What a MerR family regulator asks of a minibinder

A tyrosine, offering both an aromatic face and a hydrogen-bonding hydroxyl, stood on a helix in the binding site of our target, a MerR family transcriptional regulator. Facing it was a three-helix minibinder of 94 residues.

The target sequence was: MQIGELSRACGLSCEALRFYERKGLIQARRGENGYRHYAPGTEQLVRYIRAAQQLGFTLAEIGHELPLLWQAPDASQAVRQVLARKLQDLDARIQAMKALREELSRQLGLACPLGSMY

The starting binder was: NHKEEFIKGLKAELALFAIFGIAMIAAARAELGPGSEAGEEAAEELLEQTIKDMRSYMEKYLKWMREENGEEDDEELEEEAEEALEDFEAFMRQ

The predicted pose of the binder on its target:
């Protein structure tokens, strides 16, 4: 399937698909004739990627881990490493959001309803 | 070689199905309420659909490779691909 066919199947511009390819989320394979084309079923993977983005999942968070997937001799271990890194990122975000929430509560006087009035 | 590159590509694509399938499952649980009956039902449906999609992708990939390289049955290659799929299915179901 060439990029034009994939673009029509997915409802994405060729630029968006090249961005996915540049991030390693999809792969073009070159046949022995040298033409770039995508493996059968790549449109299904693109639908998964789009759904995750619409749910707030960022492609940048995955893009740093993709070399592990493409070069790993043990794909299951590579997936575990990507998920472990994602878990660390999520933990950091949760802590930052908690800190923001506490600071807002303090500014609004919500964290200690008795303290400032006493 | 040709076949080794196909298996690497297949394994990488299965890994992406796993990662993004997990994201979709987690989102369904969060949206419908963590621990709710509706959230768990949606999560189970997404899990089964993800596994079905992973298997469908593997079957299409192997068919395409046979046709690209002729009709040659490569039992070792097909067994290696099936093992990779079973590995990711087990990973998803844990």
């Amino acid at each position: 399937m060439q990029i034009g066919e994939l673009s029509r199947a997915c409802g994405l511009s060729c630029e968006a698909l090249r961005f996915y390819e540049r991030k390693g989320l999809i792969q073009a394979r070159r046949g022995e004739n040298g033409y770039r084309h995508y493996a059968p079923g790549t449109e299904q993977l693109v639908r998964y990627i789009r759904a995750a983005q619409q749910l707030g999942f960022t492609l940048a968070e995955i893009g740093h881990e993709l070399p592990l997937l493409w070069q790993a001799p043990d794909a299951s271990q590579a997936v575990r490493q990507v998920l472990a890194r994602k878990l660390q990122d999520l933990d950091a975000r949760i802590q930052a959001m908690k800190a923001l929430r506490e600071e807002l509560s303090r500014q609004l006087g919500l964290a200690c309803p008795l303290g400032s009035m006493y | 070689n040709h076949k080794e590159e196909f298996i690497k590509g297949l394994k990488a694509e299965l890994a992406l199905f796993a990662i993004f399938g997990i994201a979709m499952i987690a989102a369904a649980r969060a949206e419908l309420g963590p621990g709710s009956e509706a959230g768990e039902e949606a999560a189970e449906e997404l899990l089964e659909q993800t596994i079905k999609d992973m298997r469908s992708y593997m079957e299409k990939y192997l068919k395409w490779m046979r046709e690209e390289n002729g009709e040659e049955d490569d039992e070792e290659l097909e067994e290696e691909a099936e093992e990779a799929l079973e590995d990711f299915e087990a990973f998803m179901r844990q």

All the structures and binding effects I describe were computed predictions, and none was an experimental finding. Each candidate carried substitutions in the binder and was compared with its parent, the best design up to that point.

I begin with F17L in helix 1, where Phe17 lay against target Gln44, Leu45 and Tyr48, our tyrosine. Modeling suggested that the binder retained its affinity, and the parent stayed. Leucine kept the target's Leu45 and Tyr48 but let go of Gln44, so a smaller hydrophobic side chain apparently sufficed.

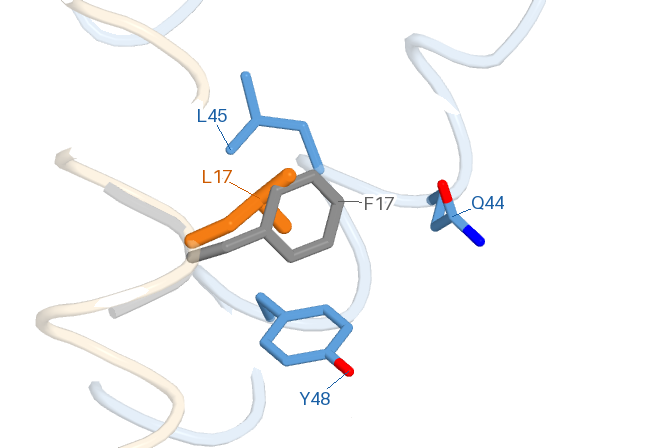
F17L is shown with the old side chain in gray, the new one in orange, and target Gln44, Leu45 and Tyr48 in blue. Throughout, dashed lines are the polar contacts of just the one model drawn; a bond that most other predictions lack is treated as absent in the text.

G21Q replaced a helix 1 glycine that only grazed target Tyr48. The predicted outcome was a greatly destabilized complex. No reliable bound arrangement emerged, perhaps because there was no room for a long side chain so near the ring.

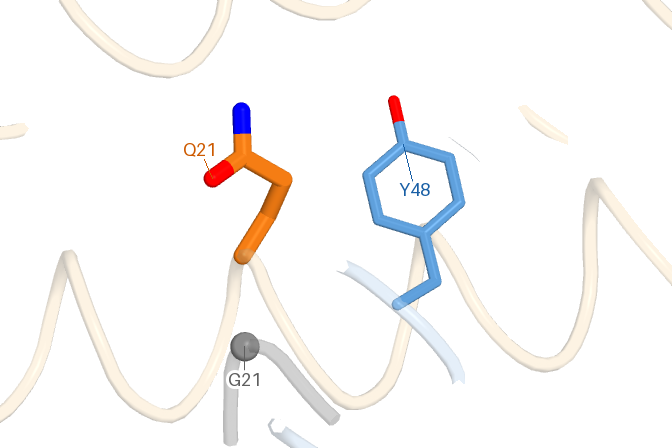
G21Q is shown beside target Tyr48.

K60Q/Y61R changed helix 2, where Lys60 rested on Pro40 and Tyr61 on Ala39, both in a target loop. The pair was predicted to be highly detrimental to binding. The binder could not be placed with confidence. Arginine may have suited this nonpolar contact poorly, but neither substitution was tried alone.

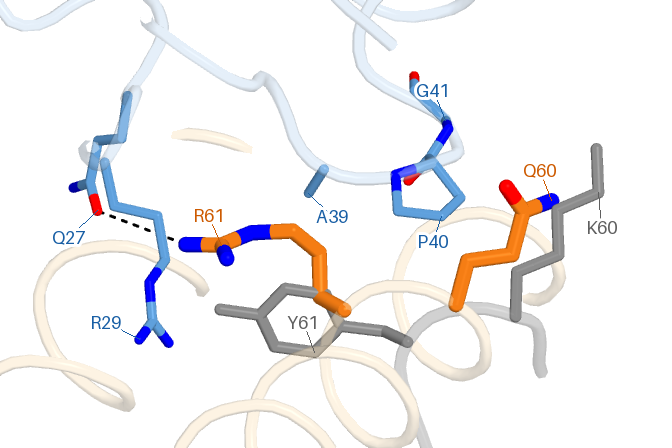
K60Q/Y61R is shown with target Arg29, Ala39, Pro40 and Gly41.

H2Y/D87S altered His2, which had no lasting target contact, and Asp87 in helix 3, which hydrogen-bonded to target Ser76 close to the like-charged Asp74. After these substitutions, predicted binding was far looser. The candidate found no convincing position. Serine may have been too short to hold target Ser76, though the new tyrosine could also have been responsible.

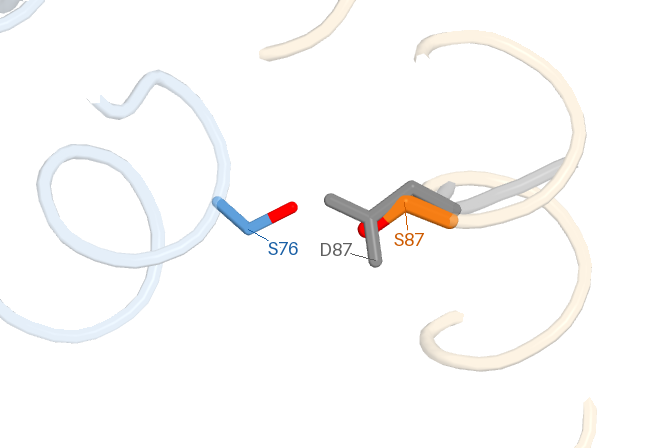
D87S is shown near target Ser76, with the candidate laid onto the parent's pose.

F17K/F20L replaced two rings on helix 1. Phe17 touched target Gln44, Leu45 and Tyr48, while Phe20 sat among target Leu25, Tyr48, Ile49, Ala52, Phe57 and Ile62. My reading of the prediction was that binding weakened greatly. There was no dependable structure to inspect, but putting a charge on a hydrophobic surface while shrinking its neighbor was plausibly costly.

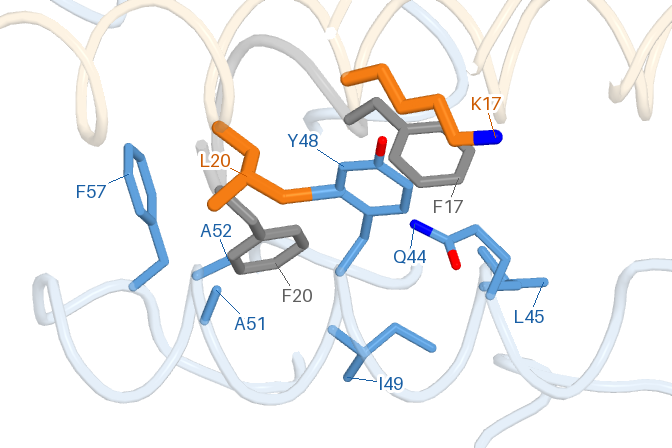
F17K/F20L is shown with target Leu45, Tyr48, Ile49 and Phe57.

T50W/Y57N changed helix 2, where Thr50 hydrogen-bonded to target Tyr48 and Tyr57 covered target Gly41. Grafting the pair onto the parent loosened its predicted grip. Both new residues touched the same partners, but the hydrogen bond disappeared, as did binder contacts with target Arg29 and Ala75. Either added bulk at 50 or the missing ring at 57 might have unsettled the fit.

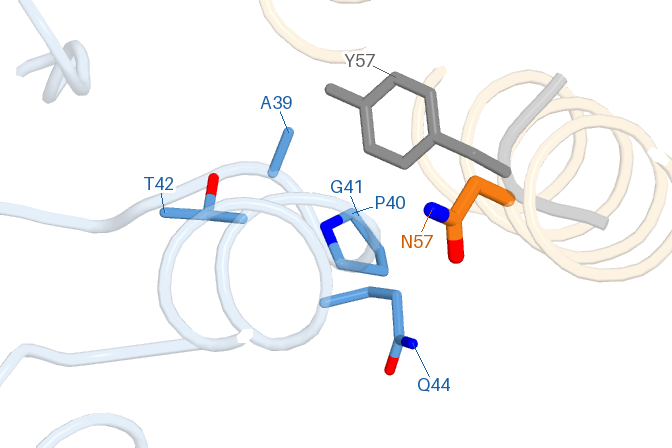
Y57N is shown with target Pro40, Gly41 and Gln44.

G9M/Y61M replaced Gly9 in helix 1, which skimmed target Gln27 and Trp70, and Tyr61, which leaned on target Ala39. Modeling suggested that the binder gained affinity, and this candidate became the parent. The methionines kept much the same contacts, while binder Ile22 reached target Leu83, binder Met24 reached target Leu55, and some other contacts lapsed. The binder may have settled differently, though neither substitution could be credited alone.

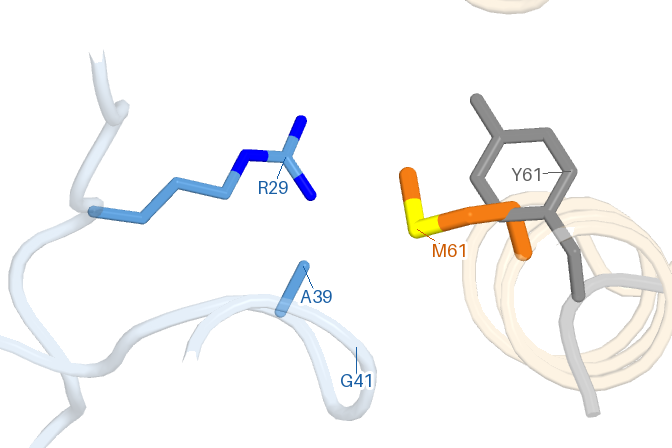
Y61M is shown with target Arg29, Ala39 and Gly41.

K8Y changed a helix 1 lysine that lay along target Trp70. The computed outcome was a less stable complex. Tyrosine hardly reached that tryptophan, suggesting that a flexible, positive side chain fitted its face better than another ring did.

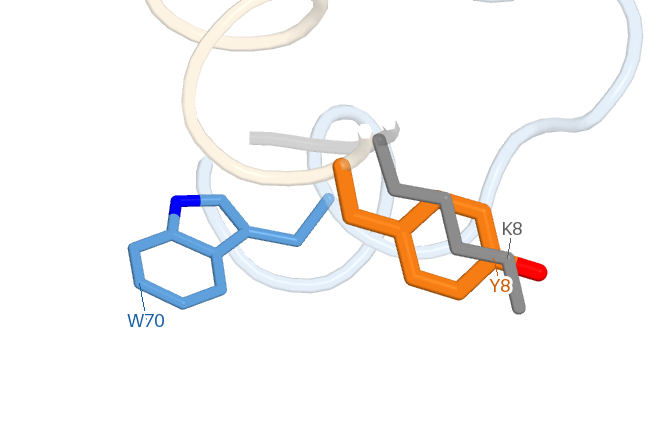
K8Y is shown beside target Trp70.

E13Q removed the charge from Glu13 in helix 1, which in this parent just brushed target Leu45. It was predicted to benefit binding and was carried forward. Gln13 settled against Leu45 and hydrogen-bonded to the backbone of target Leu25. An amide can donate a hydrogen bond where a carboxylate cannot, and it was probably easier to bury beside leucines.

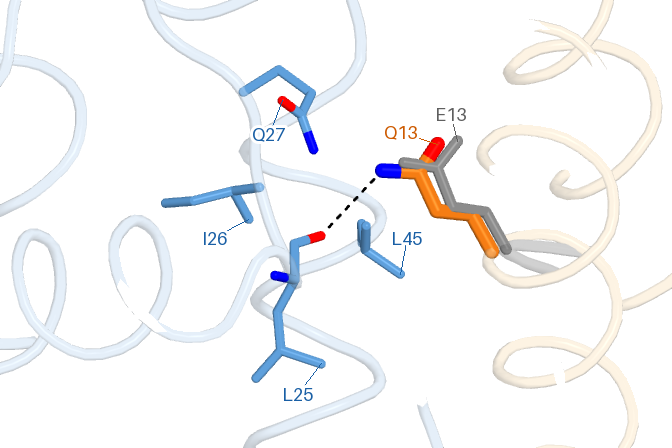
E13Q is shown with target Leu25, Gln27 and Leu45.

K8R/E68D altered Lys8, on target Trp70, and Glu68 in helix 2, which formed a salt bridge with target Arg29. Afterward, the binder was expected to bind as before, so the parent stayed. Both interactions survived, presumably because each position kept its charge.

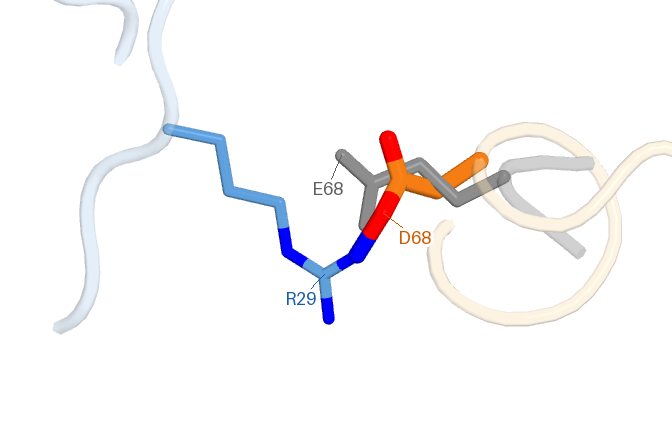
E68D is shown beside target Arg29.

A84I/F88L changed helix 3, where Ala84 made no consistent contact and Phe88 touched target Ala75 and Val79. I read the prediction as stronger binding, and this candidate became the parent. Ile84 grazed target Ala75, and Leu88 met Ala75 and Ser76. Binder Lys11 also gained hydrogen bonds to the backbone of target Trp70 and Ala72. Together, the substitutions may have let this stretch of the target sit more snugly against helix 1.

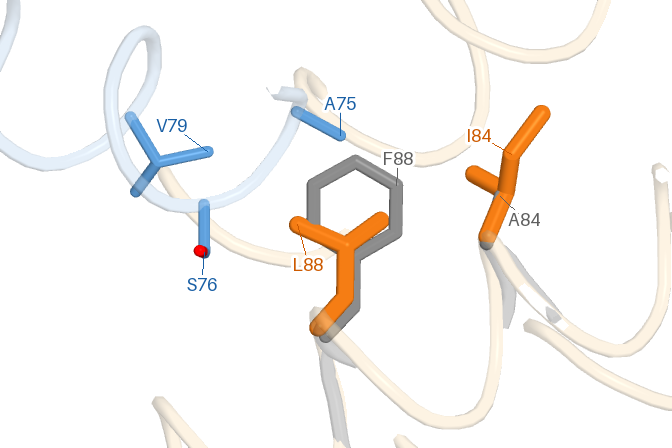
A84I/F88L is shown with target Ala75, Ser76 and Val79.

K11E reversed the charge of that lysine, which also touched target Ala75. Grafting it onto the parent sharply loosened the modeled grip. Glu11 bonded to the backbone of Ala75 but lost the bonds to target Trp70 and Ala72. Backbone carbonyls there probably favored a positive donor, and nearby target Asp74 may have repelled the acid.

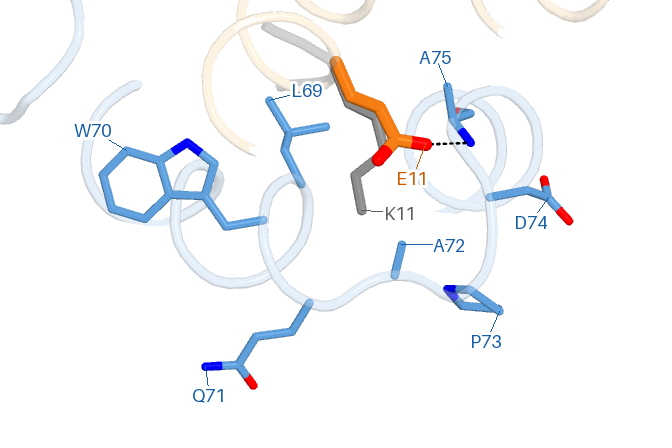
K11E is shown with target Trp70, Ala72, Asp74 and Ala75.

L88M/F91T replaced Leu88, on target Ala75 and Ser76, and its helix 3 neighbor Phe91, on target Ser76, Val79 and Arg80. Modeling suggested that affinity was retained, and the parent stayed. Met88 extended to target Val79, while Thr91 touched Val79 and hydrogen-bonded to Ser76. These contacts may have offset the loss of the ring.

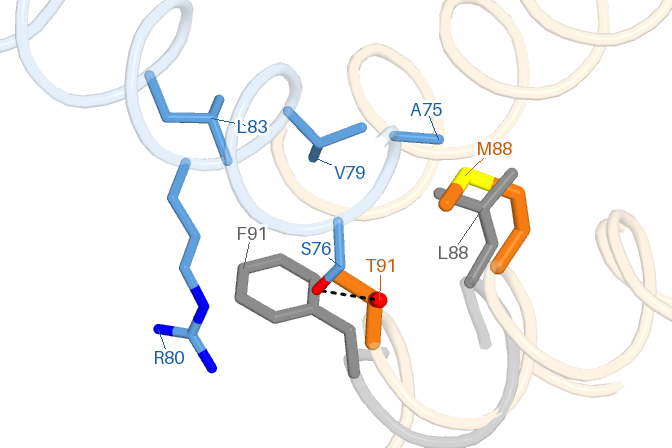
L88M/F91T is shown with target Ala75, Ser76, Val79 and Arg80.

D87H replaced the aspartate that bonded to both the side chain and backbone of target Ser76, near Asp74. The predicted outcome was an essentially unchanged complex, and the substitution was not kept. His87 held a backbone hydrogen bond to Ser76. Relief of charge repulsion may have balanced the lost bonding, so an acid seemed dispensable here.

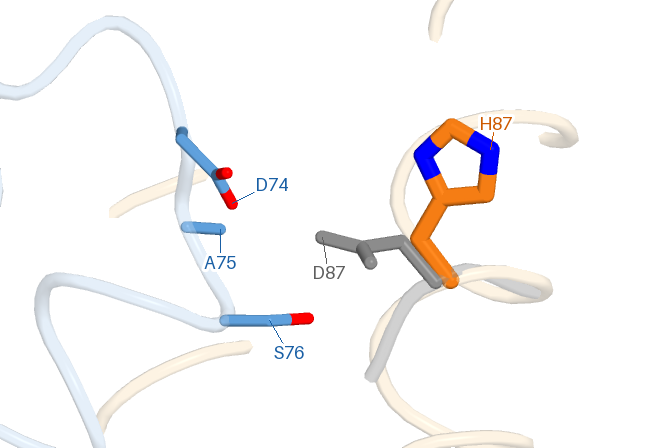
D87H is shown with target Asp74, Ala75 and Ser76.

K11L/L88Y changed Lys11, bonded to the backbone of target Trp70 and Ala72, and Leu88, against target Ala75 and Ser76. The pair was predicted to be detrimental to binding. Leu11 made only glancing contacts, Tyr88 lay on target Ala75 and Val79, and binder Asp87 lost its hold on Ser76. The missing hydrogen bonds were a likely cause, though the two effects could not be separated.

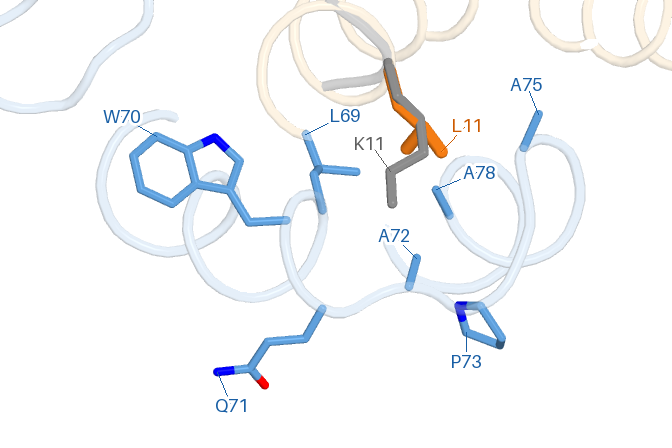
K11L is shown with target Leu69, Trp70, Ala72 and Ala75.

F20L/E59K altered Phe20, nestled among target Tyr48, Ile49, Ala52, Phe57 and Ile62, and Glu59 in helix 2, which had no regular target partner. After these substitutions, the binder was expected to bind more loosely. Leu20 fell short of target Phe57 and Ile62, while Lys59 remained uninvolved. An underfilled pocket seemed the likelier explanation, although F20L was never tried alone.

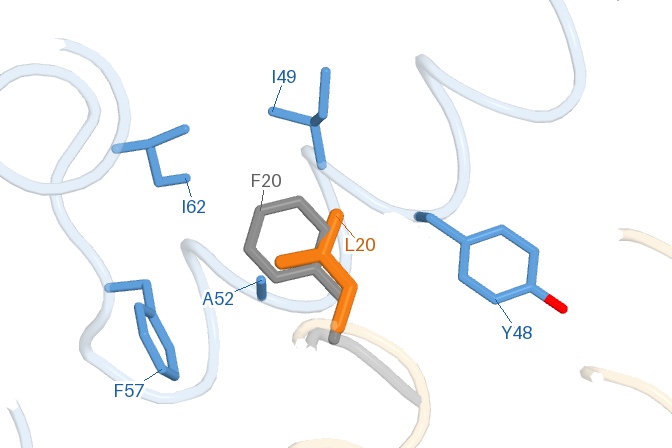
F20L is shown with target Tyr48, Ile49, Ala52, Phe57 and Ile62.

A27L/D53N changed Ala27 in helix 1, which touched target Leu55, and Asp53 in helix 2, which hydrogen-bonded to target Gln44 and Tyr48. My reading of the prediction was that binding weakened. Leu27 still met Leu55, and Asn53 kept Tyr48 but released Gln44. Breaking that polar link may have mattered, as may the extra bulk at 27.

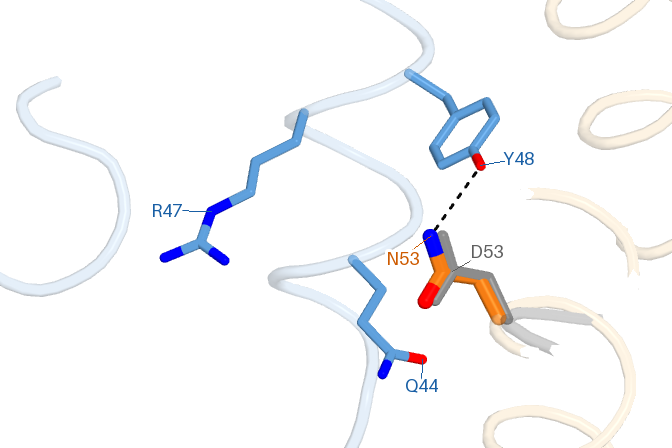
D53N is shown with target Gln44, Arg47 and Tyr48.

The best design overall carried G9M/E13Q/Y61M/A84I/F88L. Its interface was modeled with confidence, and it was predicted to bind far better than the starting binder.

Its sequence was: NHKEEFIKMLKAQLALFAIFGIAMIAAARAELGPGSEAGEEAAEELLEQTIKDMRSYMEKMLKWMREENGEEDDEELEEEAEEILEDLEAFMRQ

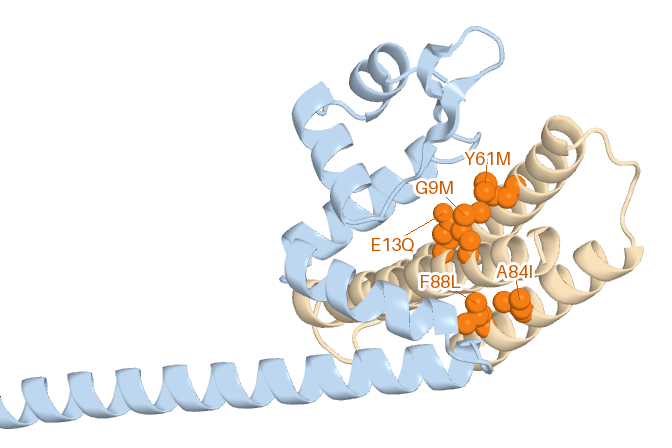
The whole final complex is shown with the target in pale blue, the binder in pale orange, and side chains that differ from the start as orange spheres.

So what did this target want? The predictions favored a hydrophobic face on binder helix 1, formed by Leu16, Phe17, Ile19, Phe20 and Met24, with a ring at 20 to reach target Phe57 and Ile62, and either phenylalanine or leucine at 17. Alongside it, they favored lysine or arginine at 8 against target Trp70, lysine at 11 for the target backbone, and neutral glutamine at 13.

On helix 2, the favored arrangement had Asp53 linking target Gln44 and Tyr48, with Tyr57, Met61 and Trp64 covering the neighboring target loop. On helix 3, it had aspartate or histidine at 87 beside target Ser76, and aliphatic side chains at 84 and 88.

The clearest things to avoid were glutamine in place of Gly21, an acid at 11 and tyrosine at 8. Positive charges at 17 and 61, leucine at 20, asparagine at 53 or 57 and serine at 87 also looked risky, though each was seen only alongside another substitution.